Nanobody mutations against a virulence factor domain-containing protein

The target is a virulence factor domain-containing protein from Actinomycetota.

Target sequence, possibly a single domain: MSRRRSRTPGITTIYWRDIPAQITATTDNGHNEKIMLHPRFQHAIDRAAHVAGLTETHKYIEQWRRVTTAVEGDTVAAAQSTADGIHSQYEKNRLEALVANGGLEPHKQPQPHNEKEPQHND

Starting nanobody, numbered sequentially along the chain: EVQLVESGGGVVQPGGSLRLSCAASGFIFSKAVMAWYRQAAGIERELIASIDSDGKPGYVDSVKGRFTISRDNSENTMYLQMNSLRAEDTGLYYCARFVKRRGAKFYWGQGTLVTVSS

All structures and outcomes below are computed rather than measured, and real binding may differ.

(1) The first design puts arginine in place of the binder's Lys100 and aspartate in place of Ala104. These CDR3 residues rest against target Tyr60 and Trp64, respectively. The design is predicted to bind better and becomes the running best. In a shifted pose, Arg100 stays on Tyr60, Asp104 forms a salt bridge with target Lys34, and neighboring loop residues gain contacts with target Ile14, Pro39 and Gln42. The charge pair may help, but the mutations are not tested separately.

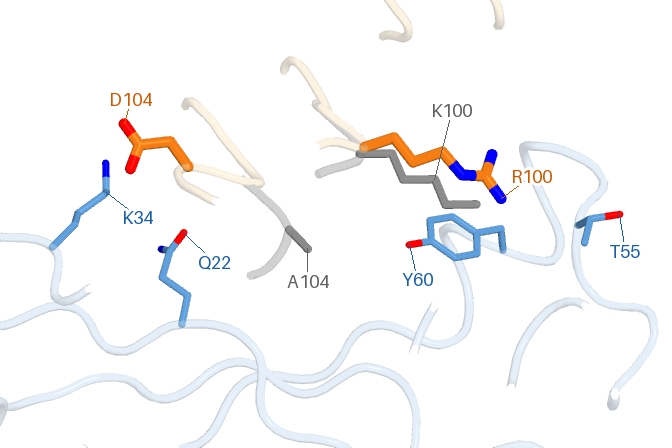
Arg100 and Asp104 near target Lys34 and Tyr60, with the old binder laid onto the new pose (old side chains gray, new orange, target residues blue). Here and below, any dashes link polar atoms that lie close in one sampled model; some don't hold up in repeat predictions, and the text doesn't count them.

(2) Serine replaces binder Arg100, which lies against Tyr60 on a target helix. The design scores far below the running best and is dropped. No reliable binding pose emerges, possibly because serine is too short to cover the aromatic ring.

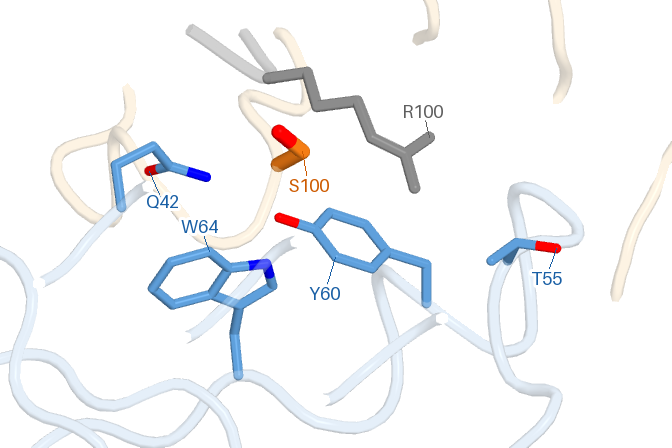
Serine in place of Arg100, laid onto the earlier pose near target Thr55 and Tyr60.

(3) In CDR2, alanine replaces Ser50, a hydrogen-bond partner of target His58. This is computed to be strongly unfavorable, and serine stays. The binder cannot be placed with confidence. Since alanine lacks only the hydroxyl, that hydrogen bond probably helps anchor the loop.

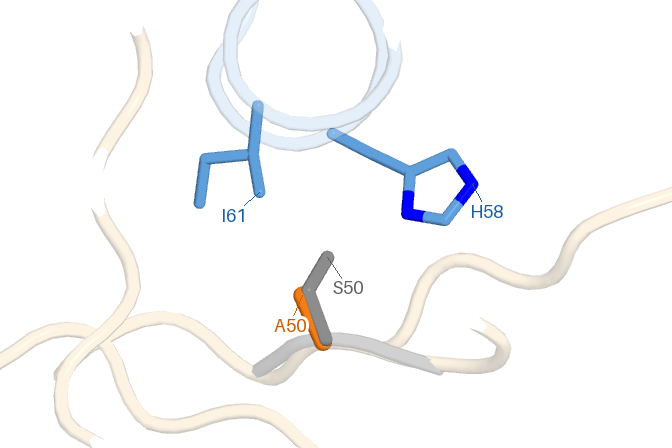
Alanine in place of Ser50, laid onto the earlier pose near target His58 and Ile61.

(4) Methionine takes the place of binder Arg100, the residue against target Tyr60. Predicted binding is about the same, and arginine is retained. Methionine keeps the ring contact, although binder Arg102 loses target Met36 and Leu37. A long, flexible side chain therefore seems to matter more here than a positive charge.

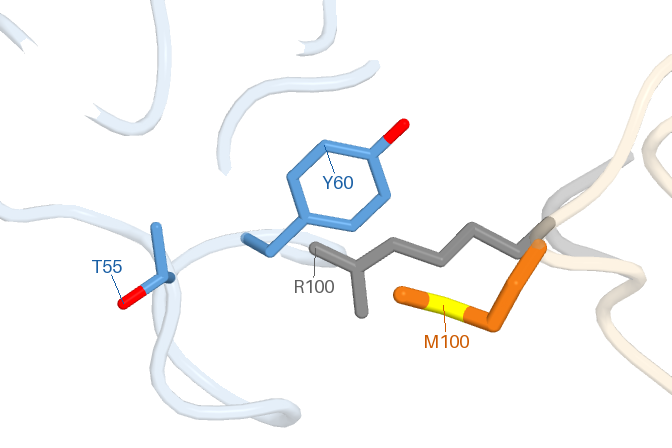
Methionine in place of Arg100, beside target Thr55 and Tyr60.

(5) This design has alanine in place of binder Asp104, which pairs with target Lys34, and glutamine in place of Lys105, which touches target Ile14, Gln22, Gln42 and Trp64. It scores level with the running best and is not adopted. Ala104 meets Trp64, Gln105 hydrogen-bonds to Lys34, and the backbone of binder Gly103 bonds to Gln42. These contacts may offset the lost salt bridge.

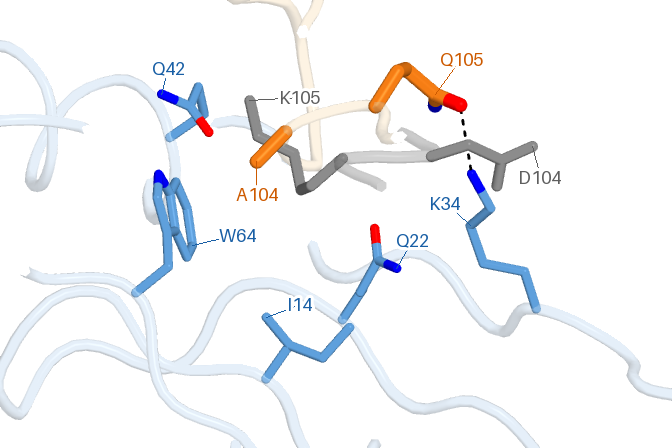
Ala104 and Gln105 replacing aspartate and lysine, near target Lys34, Gln42 and Trp64.

(6) Threonine replaces Ser50 and valine replaces Lys56 in CDR2, where the serine bonds to target His58 and the lysine forms a salt bridge with target Glu56. The result is a poorer predicted binder and is set aside. It docks differently, with Thr50 against target Thr57 and Ile61, and Val56 against His58. Losing either polar interaction could be responsible.

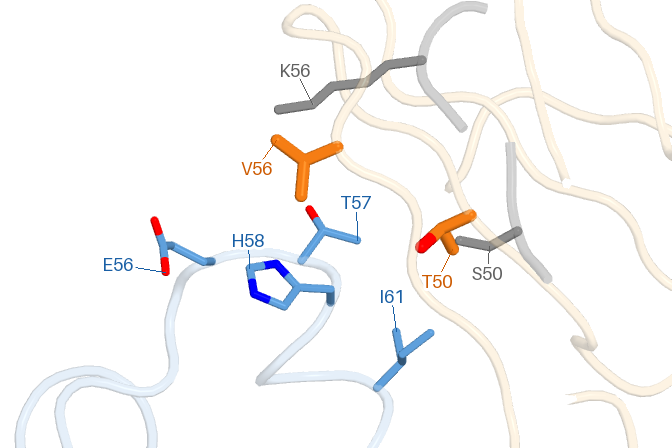
Thr50 and Val56 replacing serine and lysine, near target Glu56, Thr57, His58 and Ile61.

(7) Glycine replaces Arg101, a CDR3 residue that only grazes target Gln42. The design is expected to be a stronger binder and becomes the running best. Glycine is equally peripheral, and binder Arg102 loses target Met36 and Leu37, so the contacts do not explain the gain. Added backbone freedom may suit the loop.

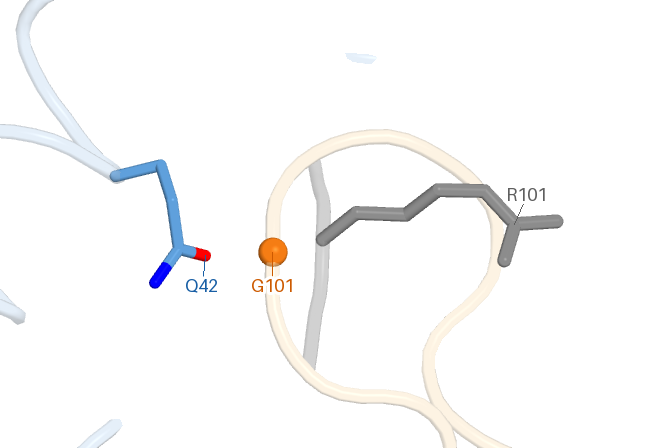
Glycine in place of Arg101, near target Gln42.

(8) The binder receives glutamine in place of Asp104, the partner of target Lys34, and tyrosine in place of Lys105, which contacts target Ile14, Gln42 and Trp64. Predicted binding is essentially unchanged, and neither mutation is kept. Gln104 touches Lys34 without a salt bridge, while Tyr105 retains the lysine's partners and adds target Ala21 and Gln22. Broader packing may balance the missing charge pair.

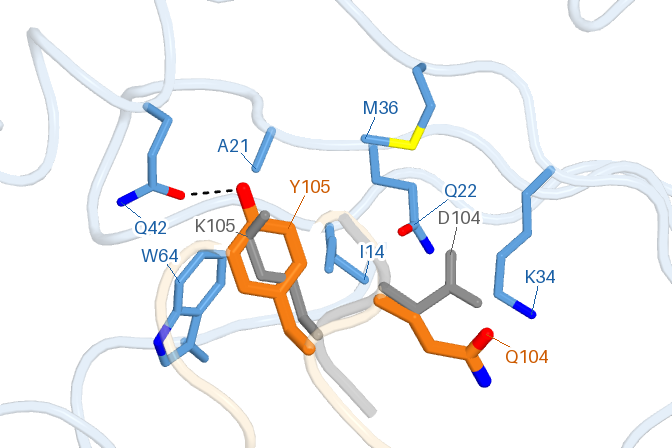
Gln104 and Tyr105 replacing aspartate and lysine, among target Ile14, Ala21, Gln22, Lys34 and Trp64.

(9) Serine replaces binder Arg100, which now bonds to the backbone of target Thr55 as well as covering Tyr60. Phenylalanine also replaces binder Gly103, which skims target Gln22 and Met36. The design is predicted to bind far worse and is discarded. Phe103 reaches target Ile14 and Trp64 in a shifted pose, but Ser100 has no stable partner and binder Phe98 loses Tyr60 and Trp64. Given design 2, the serine alone could account for the decline.

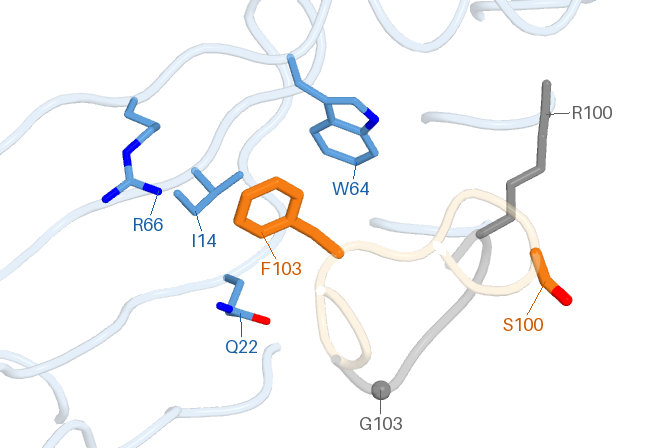
The Ser100 and Phe103 mutations, with target Ile14 and Trp64 and the old binder laid onto the new pose.

(10) Isoleucine replaces Phe98, whose ring in CDR3 sits against target Tyr60, Ile61 and Trp64. This scores below the running best, so phenylalanine remains. Ile98 reaches only Ile61. The pose shifts, binder Arg100 loses its bond to target Thr55, and binder Asp104 moves from target Lys34 to Trp64. A broad aromatic ring probably spans this hydrophobic patch better than a smaller, branched side chain.

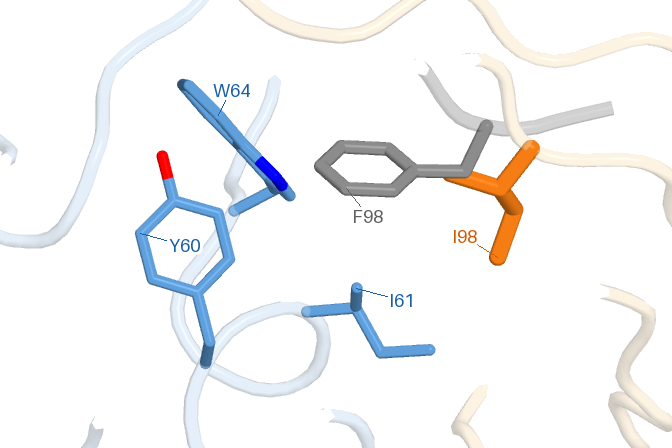
Isoleucine in place of Phe98, with target Tyr60, Ile61 and Trp64.

(11) In CDR1, tyrosine takes the place of Val33, which rests on target Thr57. The design is a much poorer predicted binder and is not kept. Its pose is uncertain, but a plausible cause is that tyrosine is too bulky to fit against the target helix.

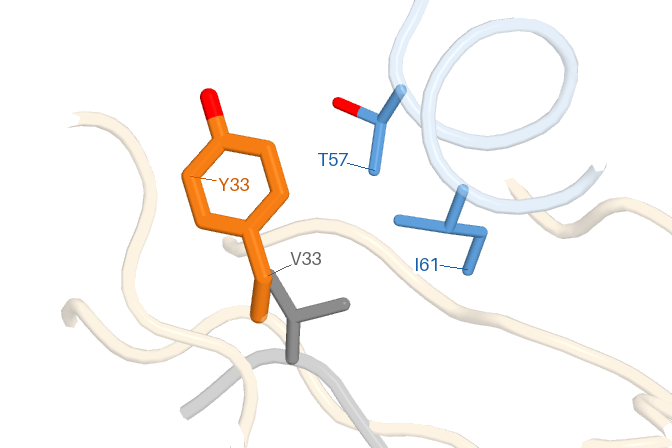
Tyrosine in place of Val33, near target Thr57 and Ile61.

(12) Histidine replaces Tyr59 in CDR2, which has a backbone hydrogen bond to target His58, and tyrosine replaces Arg102 in CDR3, which touches target Pro39 and Gln42. The pair is computed to be favorable and gives the new running best. His59 only brushes His58. Tyr102 keeps both of the arginine's partners, adds target Met36 and hydrogen-bonds to the backbone of target Leu37. This fuller fit may underlie the gain, although neither mutation is isolated.

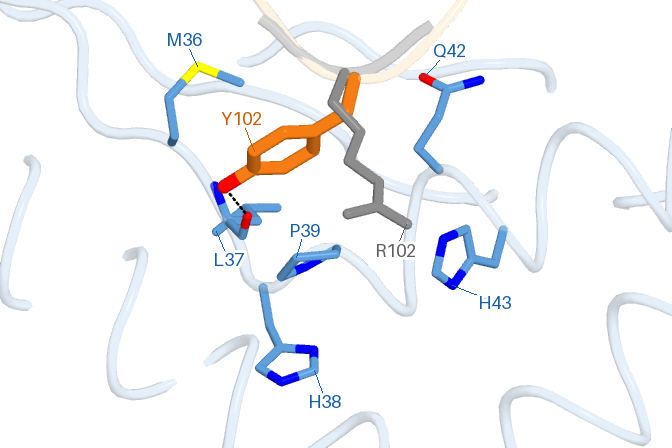
Tyrosine in place of Arg102, with target Met36, Leu37, Pro39 and Gln42.

(13) Lysine returns in place of binder Arg100, which contacts target Tyr60 and the Thr55 backbone. The design scores about the same as the running best, which stands. Lysine keeps Tyr60 but lacks the hydrogen bond, again suggesting that packing along the ring is this position's main contribution.

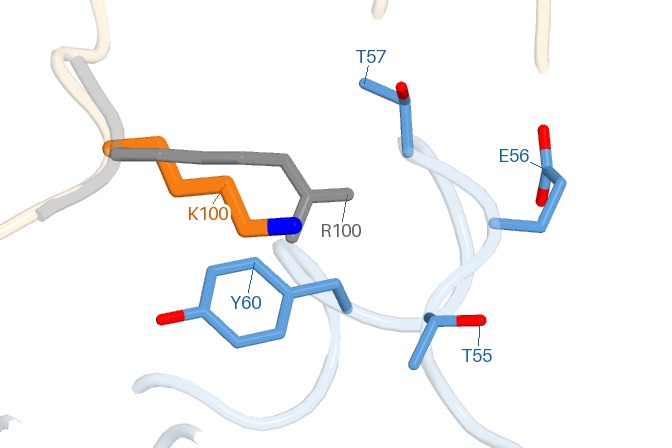
Lysine in place of Arg100, near target Thr55 and Tyr60.

(14) Lysine again replaces binder Arg100, the partner of target Thr55 and Tyr60, now with leucine in place of Gly101, which lightly touches target Gln42. The design is expected to be a far weaker binder and is rejected. Lys100 still covers Tyr60, and Leu101 finds no lasting contact. Because lysine alone is tolerated, leucine is the likely cause, perhaps through an effect on loop shape that the contacts do not reveal.

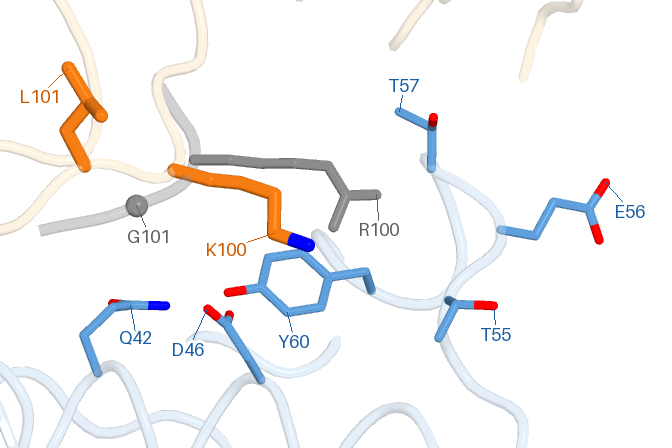
Lys100 and Leu101 replacing arginine and glycine, near target Gln42, Thr55 and Tyr60.

(15) This design has lysine in place of binder Gly101, at the edge of target Gln42, and arginine in place of Tyr102, which engages target Met36, Leu37, Pro39 and Gln42. It is predicted to bind worse and is not carried forward. Lys101 adds no contact, and Arg102 holds only Pro39 and Gln42. The lost tyrosine contacts, a less flexible loop, or both may be responsible.

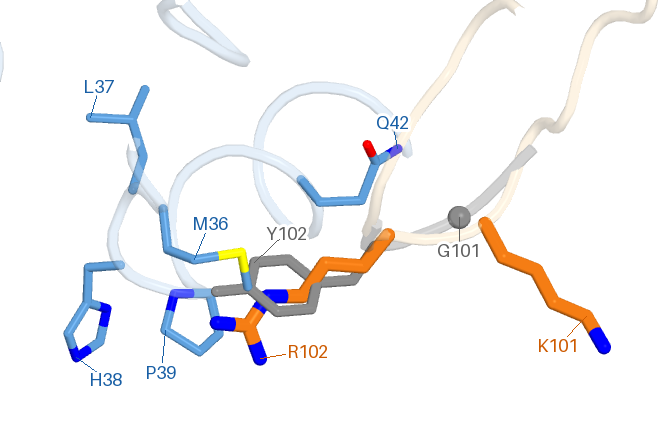
Lys101 and Arg102 replacing glycine and tyrosine, near target Met36, Leu37, Pro39 and Gln42.

(16) Glycine replaces binder Ser50, which bonds to target His58, and proline replaces binder Asp104, which pairs with target Lys34. The design scores far below the running best and is dropped. Gly50 scarcely reaches His58, and Pro104 lies on target Ile14 and Trp64. As the pose shifts, binder Val33 and Glu44 lose target Thr57 and Thr68, respectively. The missing hydroxyl may suffice as an explanation, as in design 3, though proline could also distort CDR3.

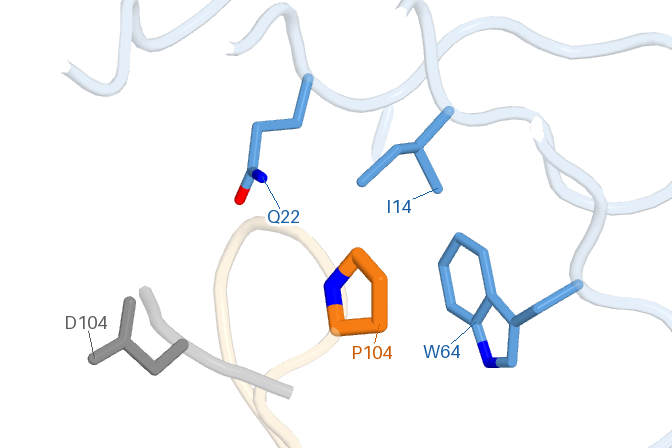
Proline in place of Asp104 near target Ile14 and Trp64, with the old binder laid onto the new pose.

The overall best is design 12, which differs from the start by His59, Arg100, Gly101, Tyr102 and Asp104. It is predicted to bind far better than the starting nanobody, and its interface is modelled with confidence.

Final sequence: EVQLVESGGGVVQPGGSLRLSCAASGFIFSKAVMAWYRQAAGIERELIASIDSDGKPGHVDSVKGRFTISRDNSENTMYLQMNSLRAEDTGLYYCARFVRGYGDKFYWGQGTLVTVSS

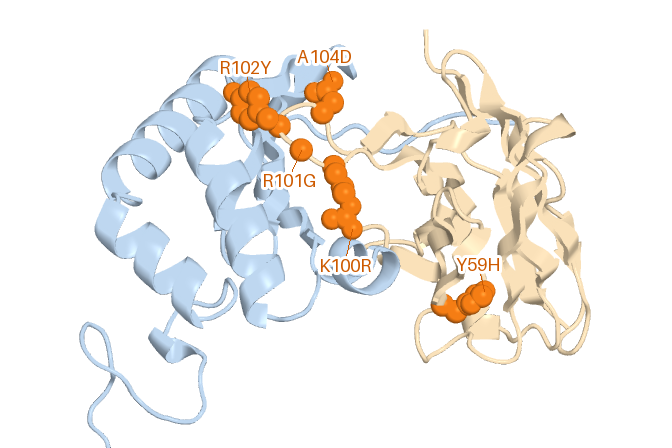
The final complex, with the target pale blue, the binder pale orange and the side chains that differ from the start as orange spheres.

The predictions favor a binder that fits closely around the target's helical stretch from Thr57 to Glu62. They point to a compact side chain at binder position 33, a serine hydroxyl at 50 for target His58, and an aromatic ring at 98 across target Tyr60, Ile61 and Trp64. Position 100 calls for a long side chain against Tyr60, with arginine, lysine and methionine faring similarly. Binder Glu44, Leu47 and Lys56 add contacts with target Arg66, Ile61 and Glu56, respectively, though their individual importance is untested.

Further along CDR3, the predictions favor glycine at 101 and, less certainly, tyrosine at 102 against target Met36 and Pro39. Positions 104 and 105 accept several pairs that between them reach target Lys34 and Trp64. The changes to avoid are tyrosine at 33, loss of the hydroxyl at 50, isoleucine at 98, a side chain as short as serine at 100, and probably a large residue at 101.